The surface covered by this nanobody was a strongly acidic patch on an archaeal (2Fe-2S)-binding protein. It consisted of a helix and its neighbouring loops, with tyrosine and leucine side chains lying among the aspartates and glutamates.

Target sequence: MSDPDTYTLEFVEEGRTIDCAADEYVLDAALEADVEIPYSCLMGICTICSARVEGDIDQSEGAALTEPEIQRGYALTCIGYPRSDLRILTSEGP

Starting nanobody: QVQLQESGGGLVQAGGSLRLSCAASGTISIRRVWGWYRQAPGKEREFVATINSLLITDYADSVKGRFTISRDNAKNTVYLQMNSLKPEDTAVYYCAVLRPRSPRLESRVKYWGQGTQVTVSS

Residues are numbered sequentially along each chain, not by an antibody scheme. At the start, the binder's CDR1 lay against the target helix at Asp28, Leu31 and Glu32, while CDR3 met the target loop carrying Asp23 and Glu24. All structures and binding effects here were computed, and would need confirming by experiment. Each variant was compared with the working design, the best one up to that point.

## Ile28 to Asn

Upon mutation of binder Ile28 to Asn, the complex was predicted to form less readily. This CDR1 isoleucine had only grazed target Glu32, and the variant could not be placed reliably, so the contacts explained little. The hydrophobic side chain may have supported the loop itself. Ile28 stayed.

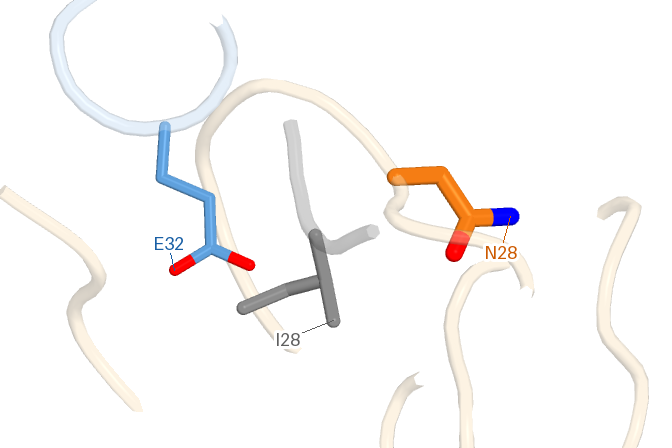
Ile28 to Asn overlaid on the earlier pose near target Glu32, with the old side chain gray, the new one orange and the target blue. These views use one predicted model apiece and draw its polar contacts as dashes; the text goes by what most predictions agree on, which may be fewer bonds.

## Thr27 to Arg

Changing binder Thr27 to Arg left predicted binding about as tight as before. The arginine kept threonine's contact with target Leu31 and added a salt bridge to target Glu36. An exposed ion pair often gains little over the hydration it replaces, which may have applied here. The starting sequence remained the working design.

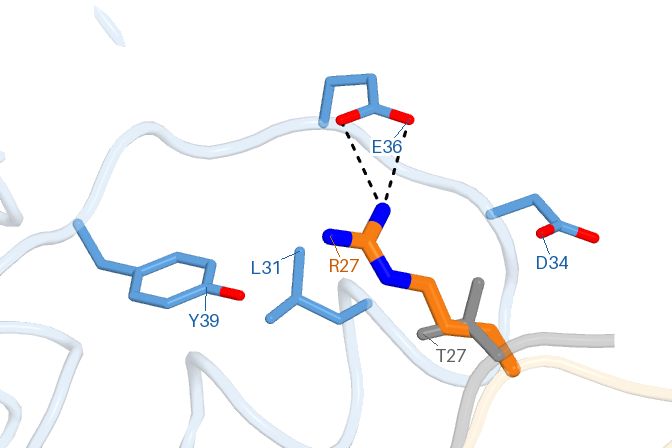
Thr27 to Arg, with target Leu31, Asp34, Glu36 and Tyr39.

## Arg31 to Ser and Ser53 to Asn

With Arg31 to Ser in CDR1 and Ser53 to Asn in CDR2, the nanobody was expected to bind better. Binder Arg31 had reached across the target, lying against Tyr25, pairing with Asp28 and hydrogen bonding to the backbone of Leu42 and Cys78. Serine instead hydrogen bonded to target Asp28 and rested against target Leu42, which the new Asn53 just brushed; Ser53 had made no lasting contact.

The rest of CDR1 adjusted too. Binder Thr27 traded target Leu31 for a hydrogen bond to target Asp34, while binder Ser29 and Ile30 settled against target Glu32 and Tyr39, respectively. The loop may have seated better, but neither mutation could be credited alone. Both were carried forward.

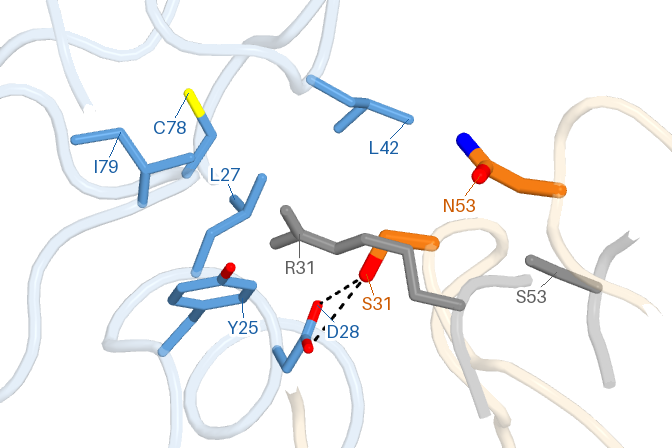
Arg31 to Ser and Ser53 to Asn, with target Tyr25, Asp28, Leu42 and Cys78 among the residues drawn.

## Arg99 to His and Ser102 to Arg

Upon mutation of Arg99 to His and Ser102 to Arg in CDR3, the modelled complex formed far less readily. Binder Arg99 had made salt bridges to target Asp23 and Glu24, whereas binder Ser102 had no regular partner. No dependable binding mode emerged. Losing the charge at position 99 was a plausible cause, although this pair could not separate the two effects. Neither mutation was kept.

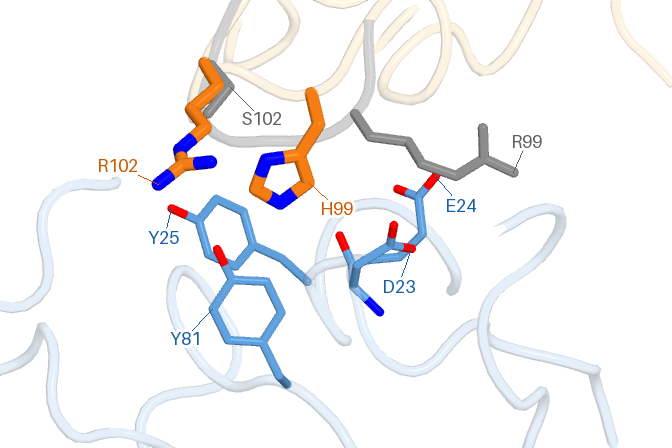
Arg99 to His and Ser102 to Arg overlaid on the earlier pose, with target Asp23, Glu24, Tyr25 and Tyr81.

## Asn53 to Leu

Changing binder Asn53 to Leu weakened predicted binding. Leucine made fuller contact with target Leu42, and binder Ile30 and Arg32 gained packing as well. However, binder Thr27 lost its hydrogen bond to target Asp34, and binder Ser29 lost its hold on target Asp28. The added nonpolar contact apparently did not repay those losses, and Asn53 stayed.

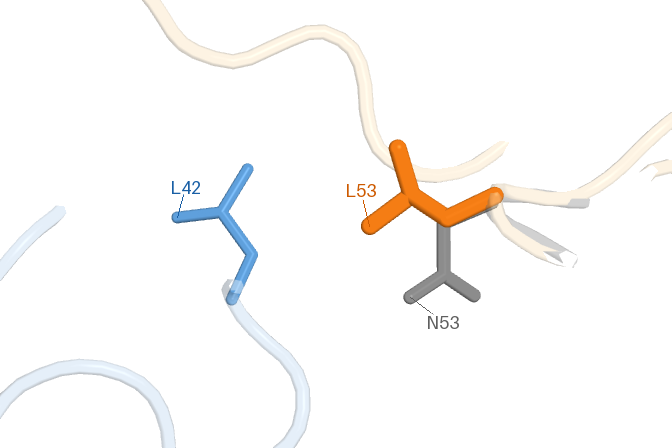
Asn53 to Leu beside target Leu42, with the old binder overlaid on the new pose.

## Leu98 to Phe

With Leu98 to Phe in CDR3, the nanobody was expected to bind better. Neither side chain touched the target consistently, so the contacts offered no explanation. The ring might have steadied the base of the loop next to binder Arg99. Phe98 joined the working design.

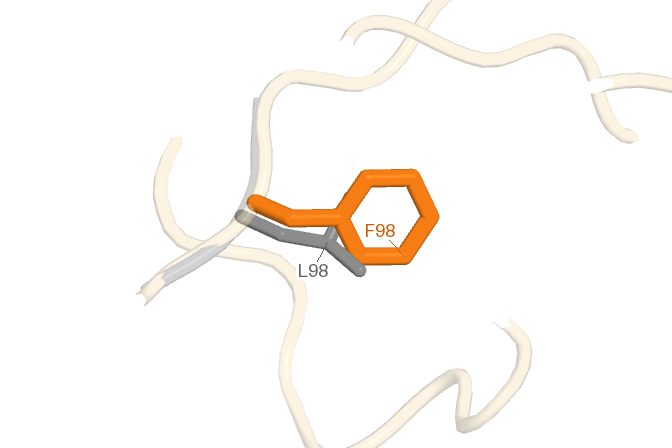
Leu98 to Phe, with no target residue near enough to be drawn.

## Arg99 to His

Upon mutation of binder Arg99 to His alone, the complex was predicted to form far less readily. The arginine had paired with target Asp23 and Glu24, and without it the binder found no convincing placement. Histidine is shorter and mostly uncharged at neutral pH, so it probably could not serve those carboxylates. This mutation could have accounted for the result of the earlier double variant. Arg99 was retained.

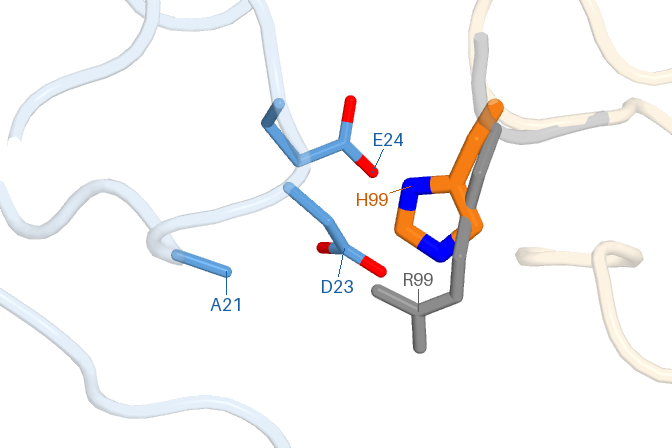
Arg99 to His overlaid on the earlier pose, with target Ala21, Asp23 and Glu24.

## Arg99 to Lys and Tyr111 to Glu

Changing binder Arg99 to Lys and Tyr111 to Glu left predicted binding much weaker, with the pose uncertain. Lysine kept the charge facing target Asp23 and Glu24 but lacked arginine's broad, hydrogen-bonding guanidinium group. Glutamate put a negative charge where tyrosine had hydrogen bonded to target Glu32. Either could have done the damage, and both were dropped.

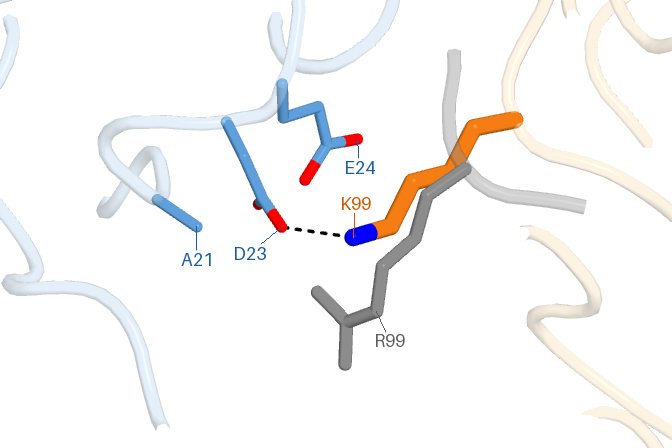
Arg99 to Lys, with target Ala21, Asp23 and Glu24.

## Ser31 to Phe

With Ser31 to Phe, the nanobody was expected to bind far worse. The serine had hydrogen bonded to target Asp28 while touching target Leu42, and the variant had no well-defined pose. Arginine had fitted here in the starting design, so size alone seemed a less likely cause than a rigid, nonpolar group facing a carboxylate. Ser31 stayed.

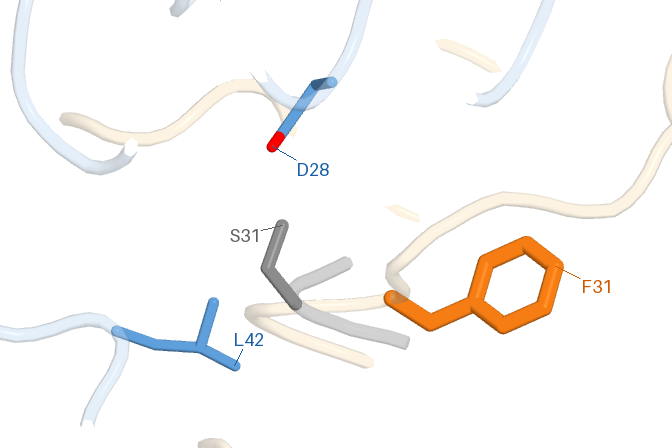
Ser31 to Phe, with target Asp28 and Leu42.

## Val33 to Pro

Upon mutation of binder Val33 to Pro, the modelled complex formed less readily. Neither residue held a contact with the target, and binder Arg32 and Leu54 actually gained packing against target Glu32 and Met43, respectively. The contacts therefore did not explain the loss. Proline may have strained the backbone at the end of CDR1, and it was not adopted.

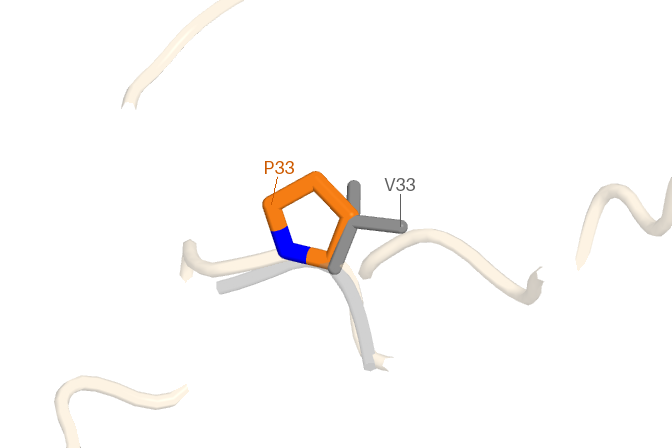
Val33 to Pro, with no target residue within drawing range.

## Ser29 to Asn and Ser31 to Leu

Changing binder Ser29 to Asn and Ser31 to Leu greatly weakened predicted binding. Both serines had hydrogen bonded to target Asp28, and Ser29 had also nestled against target Leu31 and Glu32. The variant could not be positioned with confidence. Larger side chains may have crowded the helix and disrupted these bonds, though each one's share was unclear. Both serines remained.

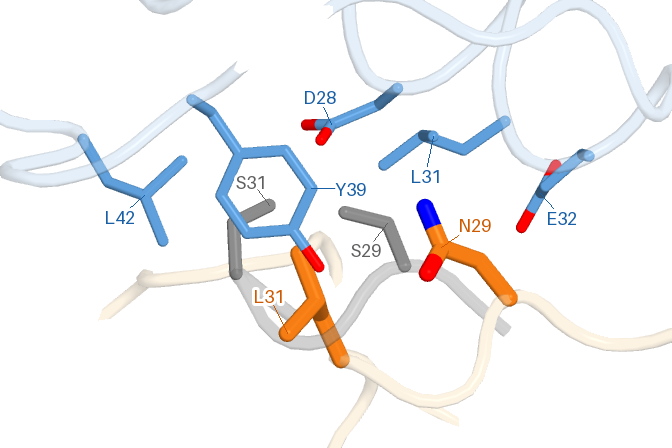
Ser29 to Asn and Ser31 to Leu, with target Asp28, Leu31, Glu32, Tyr39 and Leu42.

## Arg32 to His

With Arg32 to His in CDR1, the nanobody was expected to bind far worse. The arginine had spanned target Glu24 and Glu32 with salt bridges while lying against target Asp28. Histidine gave no trustworthy pose, presumably because it lacked the reach and charge for this acidic cluster. Arg32 was kept.

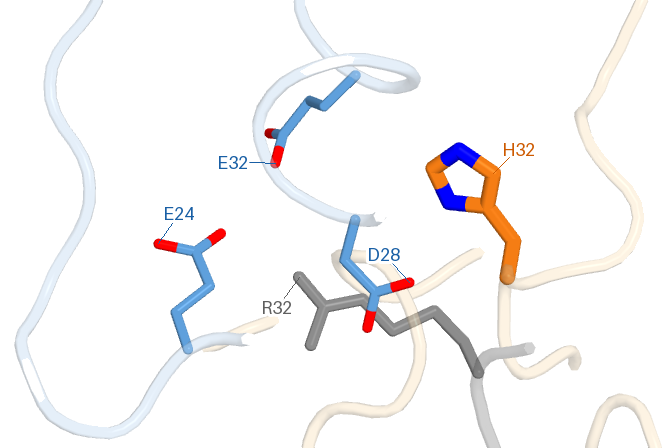
Arg32 to His, with target Glu24, Asp28 and Glu32.

## Tyr111 to Arg

Upon mutation of binder Tyr111 to Arg, the complex was predicted to form about as readily. The hydrogen bond to target Glu32 disappeared, and arginine found no stable partner. That bond thus seemed dispensable, and extra positive charge brought no evident benefit by itself. The working design kept Tyr111.

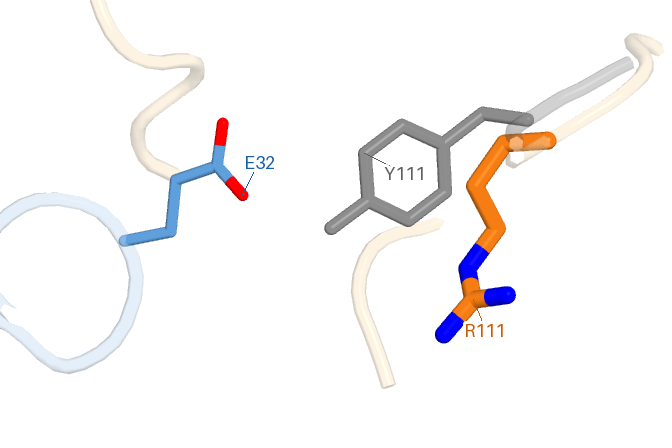
Tyr111 to Arg, with target Glu32.

## Ser31 to Leu

Changing binder Ser31 to Leu alone left predicted binding much weaker. Like phenylalanine, leucine could not replace the hydrogen bond to target Asp28, and the pose became unreliable. Despite its contact with target Leu42, this position appeared to need a polar group. Ser31 stayed, and since leucine sufficed for a large loss, the earlier Ser29 to Asn could not be judged.

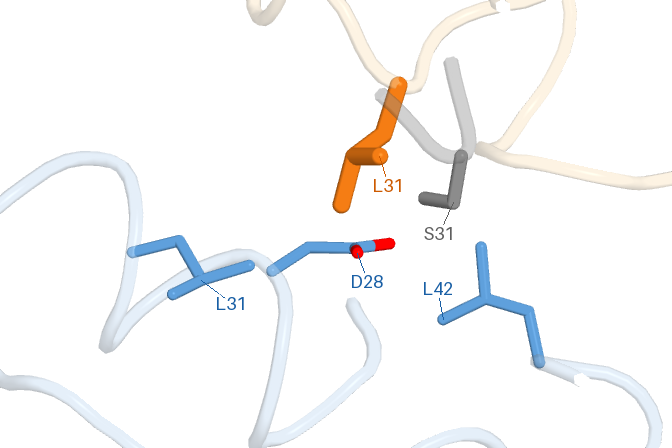
Ser31 to Leu, with target Asp28, Leu31 and Leu42.

## Pro100 to Ser

With Pro100 to Ser in CDR3, the nanobody was expected to bind worse. The proline ring had sat against target Glu24, Tyr25 and Tyr81, whereas serine made no persistent contact. Binder Arg101 picked up interactions with target Tyr25, Asp28 and the Cys78 backbone. These apparently did not make up for proline's fit against the aromatic rings, or perhaps its stiffening of the loop. Pro100 was retained.

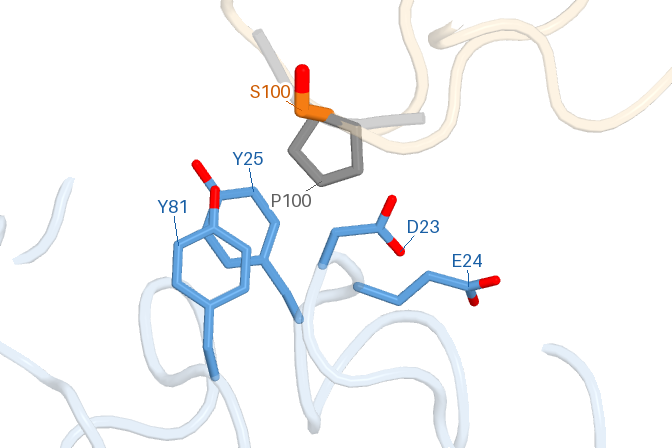
Pro100 to Ser, with target Asp23, Glu24, Tyr25 and Tyr81.

## Thr27 to Arg in the current background

Upon mutation of binder Thr27 to Arg, now alongside Ser31, Asn53 and Phe98, the modelled complex formed more readily. Threonine's hydrogen bond to target Asp34 gave way to salt bridges with target Asp34 and Glu36, plus contact with target Leu31. Binder Tyr111 lost its bond to target Glu32. The same mutation had been neutral earlier, so the intervening changes may have positioned CDR1 to use it. Arg27 was carried forward.

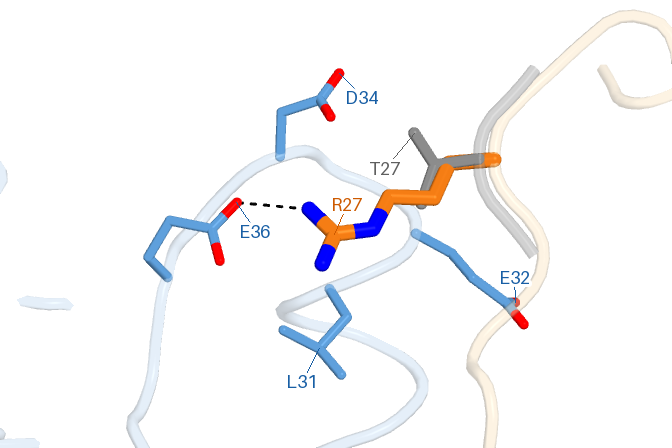
Thr27 to Arg, with target Leu31, Glu32, Asp34 and Glu36.

## Ile30 to Pro

Changing binder Ile30 to Pro tightened predicted binding. Proline lay against target Tyr39 and Leu42, as isoleucine had. Elsewhere, binder Leu54 gained contact with target Met43, while binder Arg27 lost its salt bridge to target Asp34. That exchange did not clearly explain the gain; proline may have held CDR1 near its bound shape. Pro30 entered the working design.

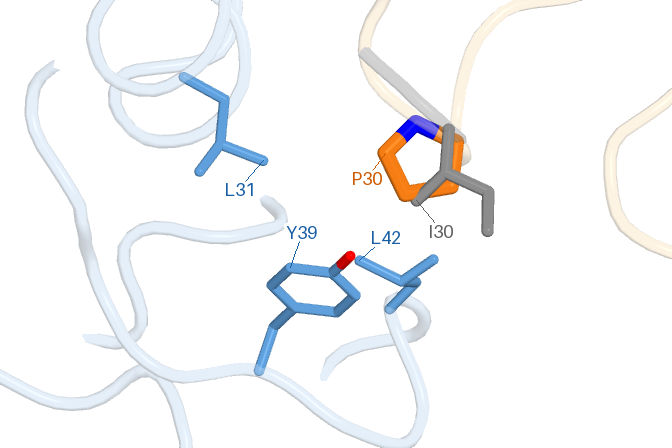
Ile30 to Pro, with target Leu31, Tyr39 and Leu42.

## Arg32 to Lys

With Arg32 to Lys, the nanobody was expected to bind far worse. Lysine still formed salt bridges to target Glu24, Asp28 and Glu32, and binder Lys110 gained one to target Glu32. However, arginine's packing against target Asp28 was gone, as were the contacts of binder Ser31 with target Leu42 and binder Pro100 with target Tyr81. The flat guanidinium group probably seated the loops in a way that charge alone could not. Arg32 stayed.

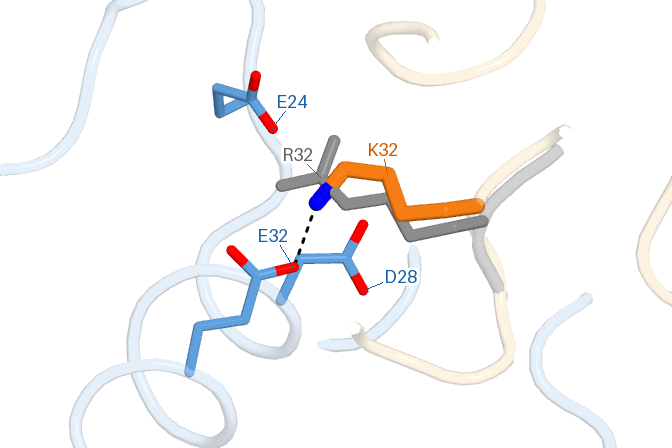
Arg32 to Lys, with target Glu24, Asp28 and Glu32.

## The resulting design and the target's preferences

The best design combined Thr27 to Arg, Ile30 to Pro, Arg31 to Ser, Ser53 to Asn and Leu98 to Phe. It was predicted to bind far better than the start, with a confidently modelled interface.

Final sequence: QVQLQESGGGLVQAGGSLRLSCAASGRISPSRVWGWYRQAPGKEREFVATINNLLITDYADSVKGRFTISRDNAKNTVYLQMNSLKPEDTAVYYCAVFRPRSPRLESRVKYWGQGTQVTVSS

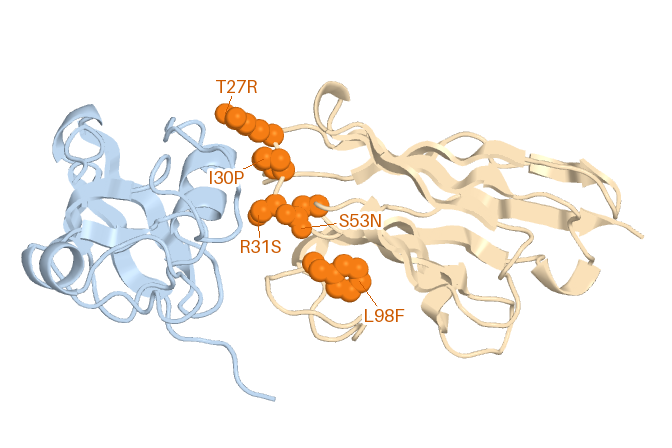
The whole final complex, with the target pale blue, the binder pale orange and the side chains that differ from the start as orange spheres.

The predictions favored arginines placed directly against the target's carboxylates. Binder Arg32 served the cluster of target Glu24, Asp28 and Glu32, and binder Arg99 paired with target Glu24. Binder Arg27, reaching target Glu36, helped only in the later background. Binder Arg101, Arg108 and Lys110 added salt bridges to target Glu61, Asp23 and Glu24, respectively, but were never varied.

Around these charges, the favored design had small hydrogen bond donors at binder positions 29 and 31, both facing target Asp28. It set binder Pro30 against target Tyr39 and Leu42 and binder Pro100 against target Tyr25 and Tyr81, while binder Ile28 and Phe98 seemed to help indirectly.

On the binder, the predictions argued against histidine or lysine at position 32, histidine at 99, bulky hydrophobic residues at 31, leucine at 53, proline at 33, asparagine at 28 and serine at 100. Overall, they favored side chains that matched this acidic surface in shape and hydrogen bonding as well as in charge.